# Reshaping a minibinder for a halobacterial DUF1854 protein

The starting design was a helical minibinder of 71 residues with no reliably predicted position on its target, a DUF1854 domain-containing protein from Halobacteria. Every structure and outcome described here came from a predictive model rather than a measurement.

Target sequence: MTDGYYPTADVDRIDVETDGTRVVLTKVRTPTGARIQVEHDELGRTCLDAIELEALTWQDADFFEELIDDEYEFREVDPAPKSVADLQITNEYAIARLRRSDDGKSVWLTAPKMGYGTVVDARVLAALIDEPKTFFSELLRTPYGPDDDDDVHVF

Starting design: MSKEELIEKLKELAKKKGIKLYQLKRIALMVIKYYEDYGAEEFLEEIFGISEEEAEEVADGIIEHFYERYR

Predicted starting complex, target first:
Amino acid sequence: MTDGYYPTADVDRIDVETDGTRVVLTKVRTPTGARIQVEHDELGRTCLDAIELEALTWQDADFFEELIDDEYEFREVDPAPKSVADLQITNEYAIARLRRSDDGKSVWLTAPKMGYGTVVDARVLAALIDEPKTFFSELLRTPYGPDDDDDVHVF
Amino acid sequence: MSKEELIEKLKELAKKKGIKLYQLKRIALMVIKYYEDYGAEEFLEEIFGISEEEAEEVADGIIEHFYERYR
């Protein structure tokens, strides 16, 4: 038994496998906060901030199909309470919650601050590993977000 | 540039691109994160459609005025 009876299994880790593509999601800390590390045995790894994960919840079916270059069963999900999340990271502006599906083939990615959620699978997550940092610039242009036209209290 | 000048410039850039002012907080945080990994200037060039020189000025301003808030 590789992990023995105790200690417990990987508390801050999710394994996801879709159609032969497998990724491992791990909560890691950096000097500017927590990230979700996405790791694939052959493709390597990337680390995603809560803002980047939140931005994925804003996207539509065309985005995901283009990202994996394949058909994708697009599903929106409602934000779930923290108590049912397998992993959560947060910063001042974003919360990202991840819950592995019971069959292990997907992750429910929810962004409770903005009220969005989507289902991502291992193919989507693996595709993000090689994307440049500027990949998320397009996602941050989205018109989603609270309206504060009267006065700006940013910063 | 001063903090006030930076904020006004960010608002103008967001307005030109149809980006909600709420997103400026997120953009600033991402600039700080990319500063650690490099790429902050390229990110700003792409999101705001500005020159490398202008992106450098904006990135430097964000780091100067907001870095400690987001650490």
């Amino acid at each position: 038994m590789t992990d023995g009876y105790y200690p417990t299994a990987d508390v801050d880790r999710i394994d996801v496998e879709t159609d032969g593509t497998r990724v491992v999601l791990t909560k890691v800390r950096t000097p500017t906060g927590a990230r979700i590390q996405v790791e694939h045995d052959e493709l390597g790894r990337t680390c995603l901030d809560a803002i980047e994960l939140e931005a994925l919840t804003w996207q539509d079916a065309d985005f995901f199909e283009e990202l994996i270059d394949d058909e994708y069963e697009f599903r929106e999900v409602d934000p779930a309470p923290k108590s049912v999340a397998d992993l959560q990271i947060t910063n001042e502006y974003a919360i990202a919650r991840l819950r592995r599906s019971d069959d292990g083939k997907s992750v429910w990615l929810t962004a409770p601050k903005m009220g969005y959620g989507t289902v991502v699978d291992a193919r989507v997550l693996a595709a993000l590993i090689d994307e440049p940092k500027t990949f998320f610039s397009e996602l941050l242009r989205t018109p989603y977000g609270p309206d504060d036209d009267d006065d700006v209290h940013v910063f | 540039m001063s903090k006030e000048e930076l904020i006004e410039k960010l608002k103008e850039l967001a307005k030109k691109k149809g980006i909600k002012l709420y997103q400026l907080k997120r953009i600033a945080l991402m600039v700080i994160k990319y500063y650690e990994d490099y790429g902050a200037e390229e990110f700003l060039e792409e999101i705001f459609g500005i020159s490398e020189e202008e992106a450098e000025e904006v990135a430097d301003g964000i780091i100067e005025h907001f870095y400690e808030r987001y650490r």

Substitutions were always made in the binder, each time on the best design so far, called the baseline.

## K33H, Y38G and I47L

With K33H, Y38G and I47L, predicted recognition of the target improved over the starting design. The binder now had a defined pose. On helix 2, H33 rested against target R35 and D49, with a hydrogen bond to D49 and a backbone hydrogen bond to R35. On helix 3, L47 lay against target S137 while its backbone bonded to target R141. G38, in the intervening loop, only grazed target K133.

Their individual effects could not be separated, and all three entered the baseline.

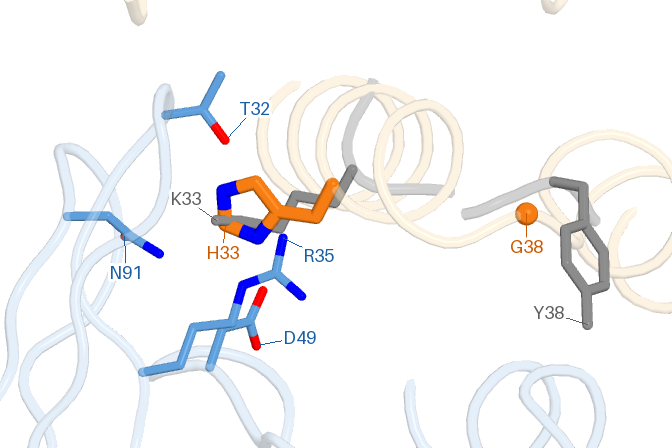
K33H and Y38G with target T32, R35, D49 and N91, showing old side chains in gray, new ones in orange and target residues in blue. Here and below, any dashes link polar atoms that lie close in one sampled model; a bond that most other predictions lack is treated as absent in the text.

## E46K

E46K raised predicted affinity far above the baseline. On helix 3, the original glutamate had touched target T134 and S137 while holding its negative charge close to target E138. Lysine kept those contacts and the backbone hydrogen bond to target R141, and formed a salt bridge with E138. Binder Y34 also gained contact with target E52.

Relief of charge repulsion was a likely cause, perhaps helped by the new attraction. K46 was carried forward.

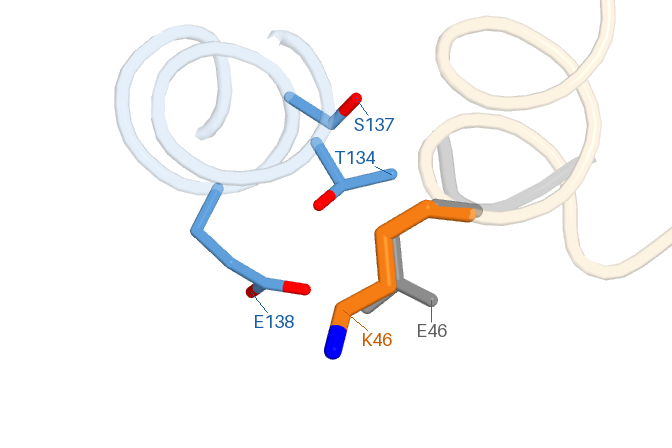
E46K beside target T134, S137 and E138.

## F43L and K46D

Modelled binding by the F43L and K46D variant trailed the baseline by a wide margin, and the binder no longer had a dependable pose. On helix 3, F43 had spread across target K133, S137 and L140, a surface that the smaller leucine might cover less well. Aspartate probably restored the repulsion with target E138. Either could have done the damage, and neither was kept.

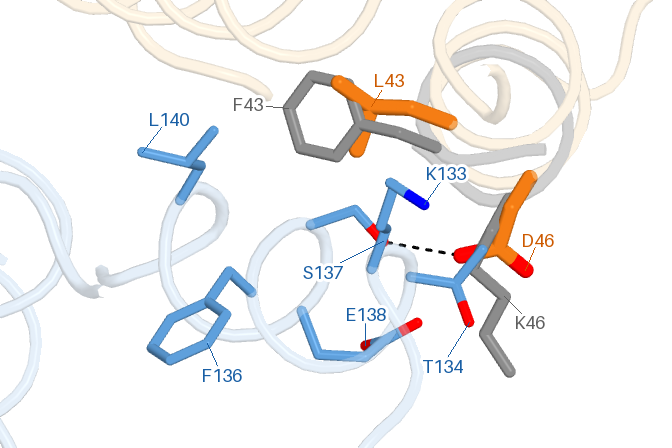
F43L and K46D with target K133, T134, S137, E138 and L140.

## I7N, A28S and E36D

In the I7N, A28S and E36D variant, predicted recognition was far poorer than in the baseline. I7 on helix 1 had nestled against target V154 and F155, whereas asparagine hydrogen-bonded to their backbone. On helix 2, the contact between A28 and target F155 faded to a light touch with serine. Position 36 was marginal with either acid.

Contacts also shifted elsewhere, with binder F66 leaving target F155. Polar side chains may have suited this hydrophobic patch poorly, although no substitution was isolated. The set was discarded.

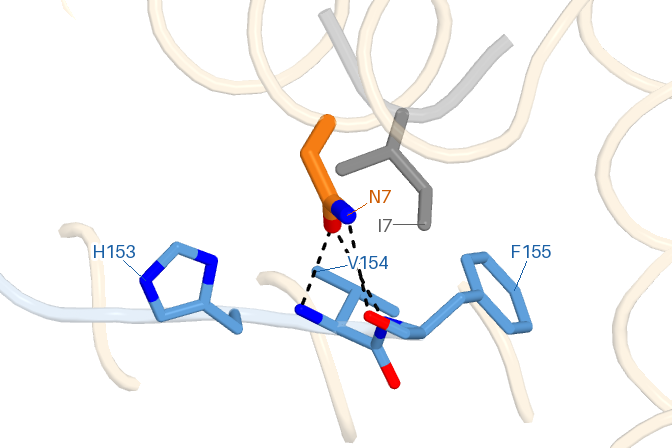
I7N next to target H153, V154 and F155.

## Q23F and I32V

For Q23F with I32V, computed affinity improved over the baseline. On helix 2, Q23 had hydrogen-bonded to the backbone of target L140. Phenylalanine instead settled against target W58, M114 and T142, where aromatic and sulfur-containing side chains are natural partners for its ring. Further along the helix, V32 lost the contact that isoleucine had made with target T32.

Binder L6 gained contact with target F155, while binder K20 lost its salt bridge to target D147. The new aromatic packing was a plausible but unproven source of the gain. Both substitutions stayed.

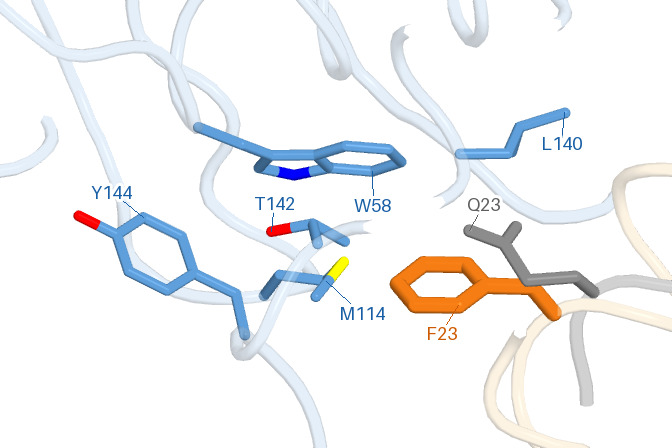
Q23F among target W58, M114, L140 and T142.

## G39S

Predicted binding by the G39S variant surpassed that of the baseline. Glycine, at the start of helix 3, had only brushed target K133, and serine made fuller contact. Binder F43 meanwhile lost touch with that lysine, as did binder H33 with target T32. Serine may have filled a small gap or steadied the start of the helix, and it joined the baseline.

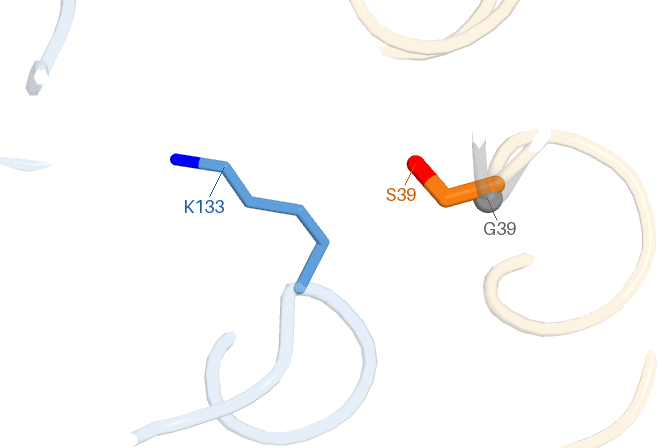
G39S alongside target K133.

## K17R

In the K17R variant, modelled recognition was about equal to that of the baseline. This helix 1 position sat near target R141, and arginine left the two positive charges close together. A backbone hydrogen bond to R141 disappeared at no evident cost. The baseline kept K17.

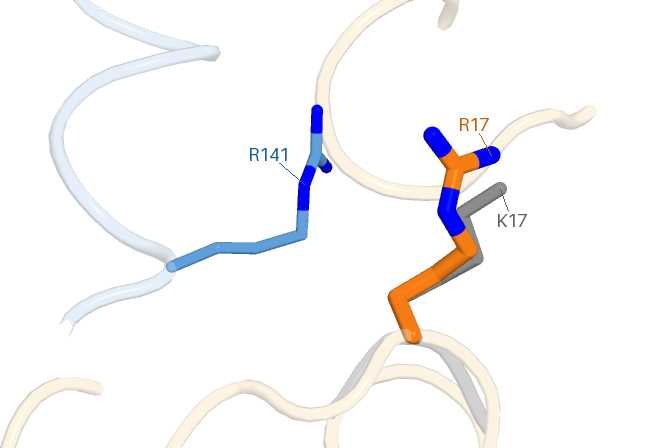
K17R near target R141.

## I19V, K46S and I62V

With I19V, K46S and I62V, predicted affinity stayed near the baseline. Loop position 19 remained at the fringe of target L140 and R141, and position 62 on helix 4 still met target F155. S46 gave up contact with target S137 and E138, but kept target T134 and the backbone bond to R141.

By this stage, K46 no longer showed its salt bridge even in the baseline. Avoiding a negative charge there may have mattered more than supplying a positive one. None of the three was adopted.

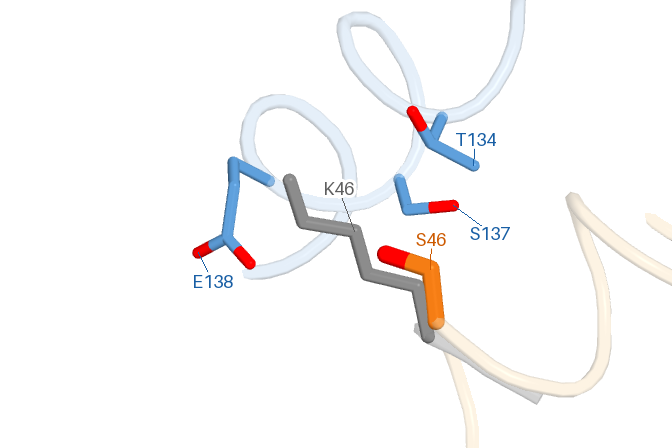
K46S with target T134, S137 and E138.

## K46D and L47P

Computed binding by the K46D and L47P variant fell far behind the baseline. D46 touched only target T134, P47 lost leucine's contact with target L140, and both positions lost their backbone hydrogen bonds to target R141. Proline tends to disrupt helices, and aspartate returned an acid to the neighborhood of target E138, so either could have unsettled this end of helix 3. Both were dropped.

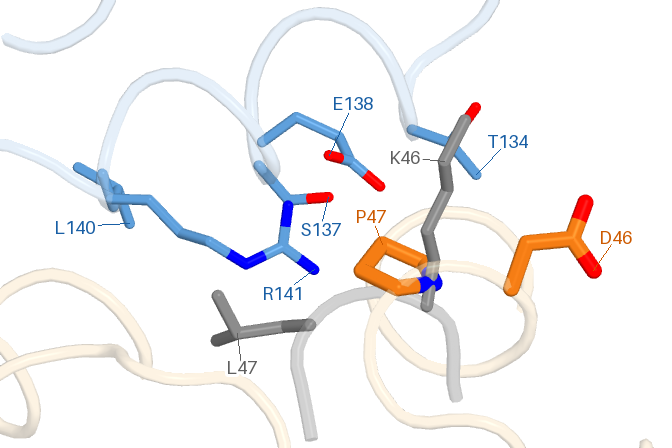
K46D and L47P with target T134, S137, E138, L140 and R141.

## K25F

In the K25F variant, predicted recognition was much poorer than in the baseline. The helix 2 lysine had lain along target Y93, H153 and V154. Phenylalanine kept Y93 but traded the others for target E92 and F155, and binder L29 lost its own contact with Y93. A rigid ring beside an acidic residue may have fitted less well than a flexible, positive chain. K25 remained.

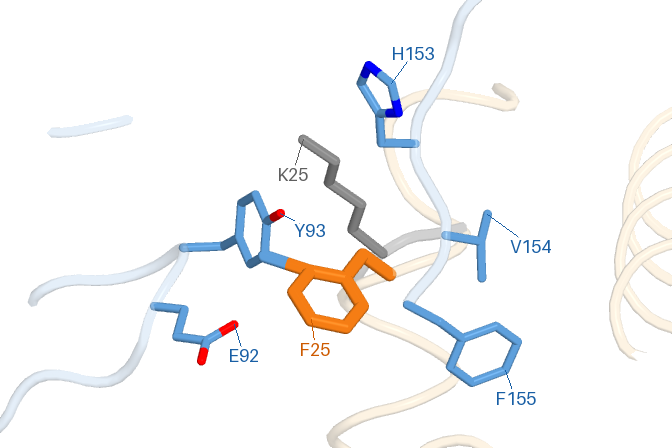
K25F among target E92, Y93, H153, V154 and F155.

## M30Y

M30Y sharply diminished predicted affinity relative to the baseline. Methionine had reached from helix 2 to the hydrophobic target residues I51 and L140, and with tyrosine the binder could not be placed reliably. The site probably could not accommodate a bulkier ring with a polar tip, so M30 stayed.

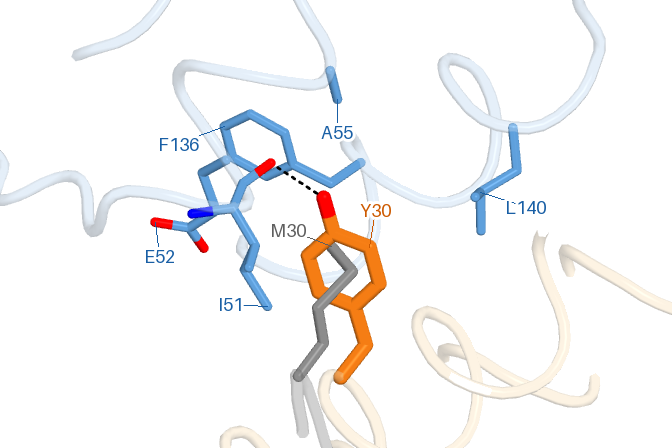
M30Y with target I51, E52, A55, F136 and L140.

## K46H and E68D

Modelled binding by the K46H and E68D variant exceeded that of the baseline. Histidine preserved lysine's contacts and added a hydrogen bond to target E138. Position 68, on helix 4, had no lasting target contact before or after.

Elsewhere, binder L10 and L24 replaced K3 and L6 against target F155, and binder K20 regained its salt bridge with target D147. Histidine was the more direct interface change, but an indirect contribution from D68 remained possible. Both were carried forward.

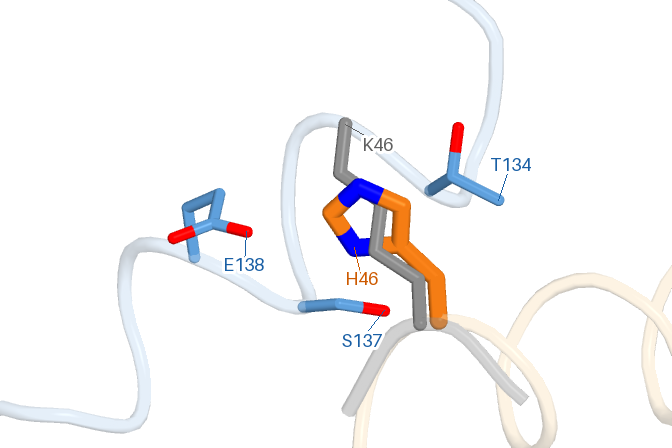
K46H beside target T134, S137 and E138.

## L21I and H46S

With L21I and H46S, predicted recognition was poorer than in the baseline. At the start of helix 2, I21 kept leucine's packing and backbone hydrogen bond with target D148 and also reached target V154. S46 lost contact with target E138 and exchanged packing against target S137 for a hydrogen bond. The cost could have come from the smaller serine, the differently branched isoleucine or both. Neither was retained.

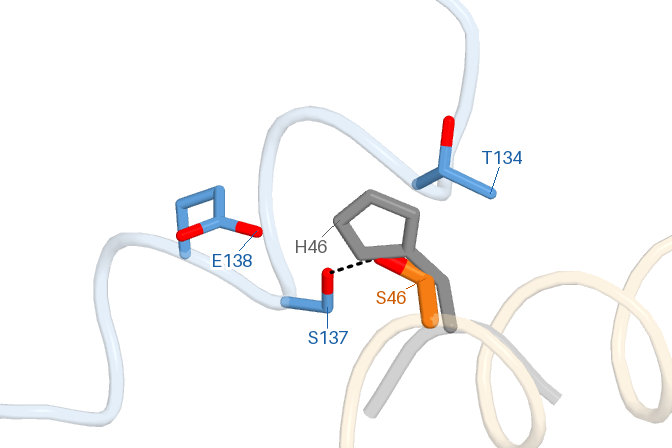
H46S near target T134, S137 and E138.

## L21S

L21S left computed affinity far below the baseline. Serine kept the backbone hydrogen bond to target D148 and bonded to it through the side chain too, but leucine's packing was gone. Nonpolar bulk seemed to be worth more here than the added polar contact, possibly because it also supported the binder's fold. L21 was kept.

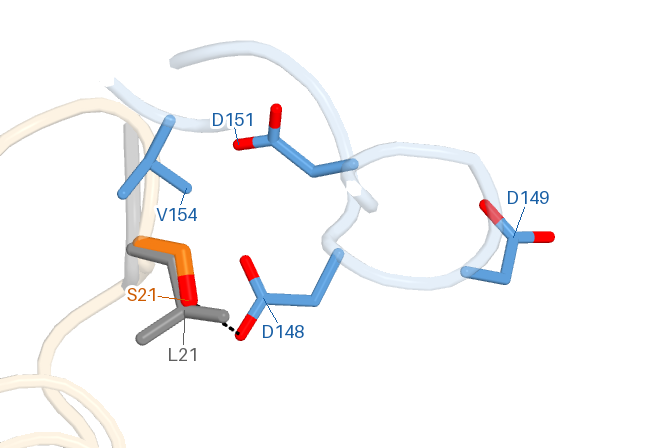
L21S with target D148, D149, D151 and V154.

## K11L and L29I

Predicted binding by the K11L and L29I variant lagged far behind the baseline. On helix 1, position 11 lost only a faint touch with target V152. On helix 2, I29 met target I51, N91 and Y93 just as leucine had. These contacts did not explain so large a drop, and the pair was set aside.

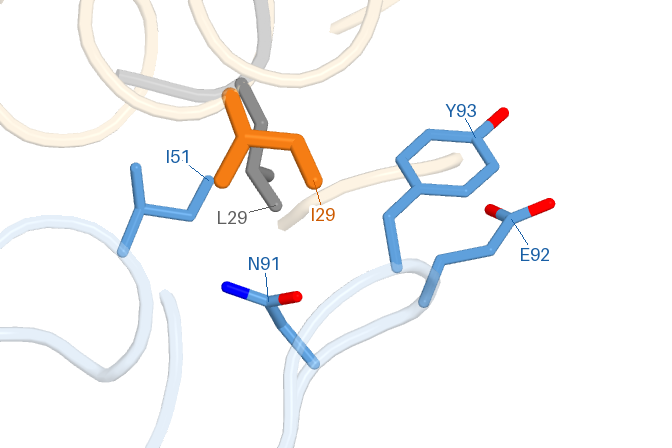
L29I among target I51, N91, E92 and Y93.

## H46Y

In the H46Y variant, modelled recognition roughly matched the baseline. Tyrosine kept contact with target T134 and the backbone bond to target R141, but lost target S137 and E138. Binder E36 also lost a hydrogen bond to the backbone of target T32. A direct bond to E138 therefore appeared dispensable, though the baseline kept H46.

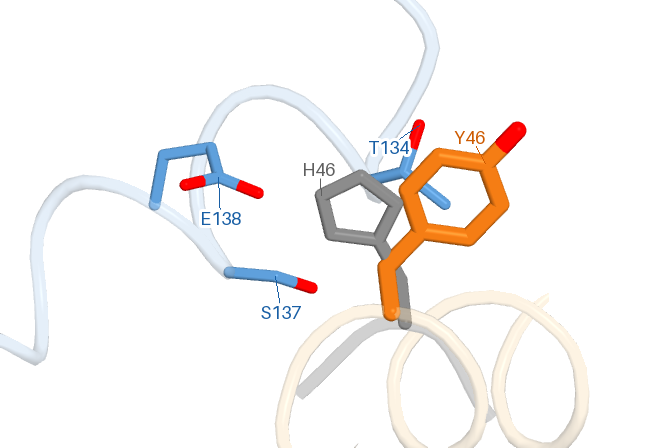
H46Y beside target T134, S137 and E138.

## The final design

The best design overall emerged from the K46H and E68D step. Relative to the start, it carried Q23F, I32V, K33H, Y38G, G39S, E46H, I47L and E68D. It had a confidently modelled interface and was predicted to bind far better than the starting design.

Final sequence: MSKEELIEKLKELAKKKGIKLYFLKRIALMVVHYYEDGSAEEFLEHLFGISEEEAEEVADGIIEHFYDRYR

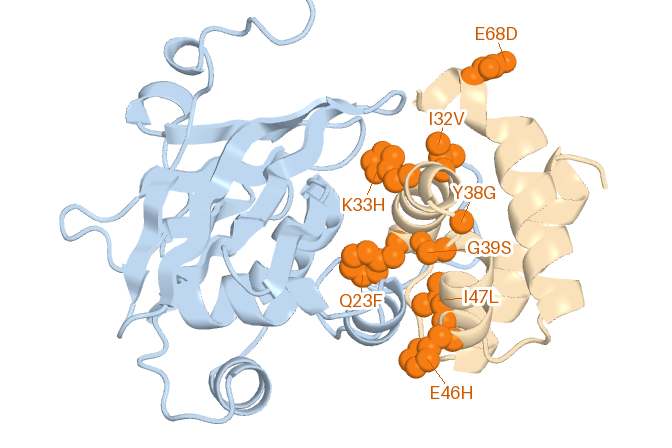
The whole final complex, with the target in pale blue, the binder in pale orange and side chains that differ from the start as orange spheres.

## What this target wants from a binder

The predictions favored an interface centered on binder helix 2. Its preferred nonpolar residues were leucine at 21 against target D148, an aromatic ring at 23 against target W58 and M114, and flexible methionine at 30 against target I51 and L140. Polar residues accompanied them, with binder K25 along target Y93, R26 paired with target E54, and H33 bonded to target D49. Binder I7, L10, L24, A28 and F66 formed a hydrophobic cluster around target F155.

On helix 3, the favored arrangement had serine at 39 and hydrophobic F43 and L47 against target S137 and L140, with the backbone at 46 and 47 bonded to target R141. Position 46 accepted varied side chains, including lysine, histidine and tyrosine, but designs with an acid there fared poorly.

The predictions argued most directly against phenylalanine at 25, tyrosine at 30 and serine at 21. Combined substitutions also suggested avoiding proline at 47 and polar replacements at 7 and 28, where the models favored keeping the nonpolar surface intact.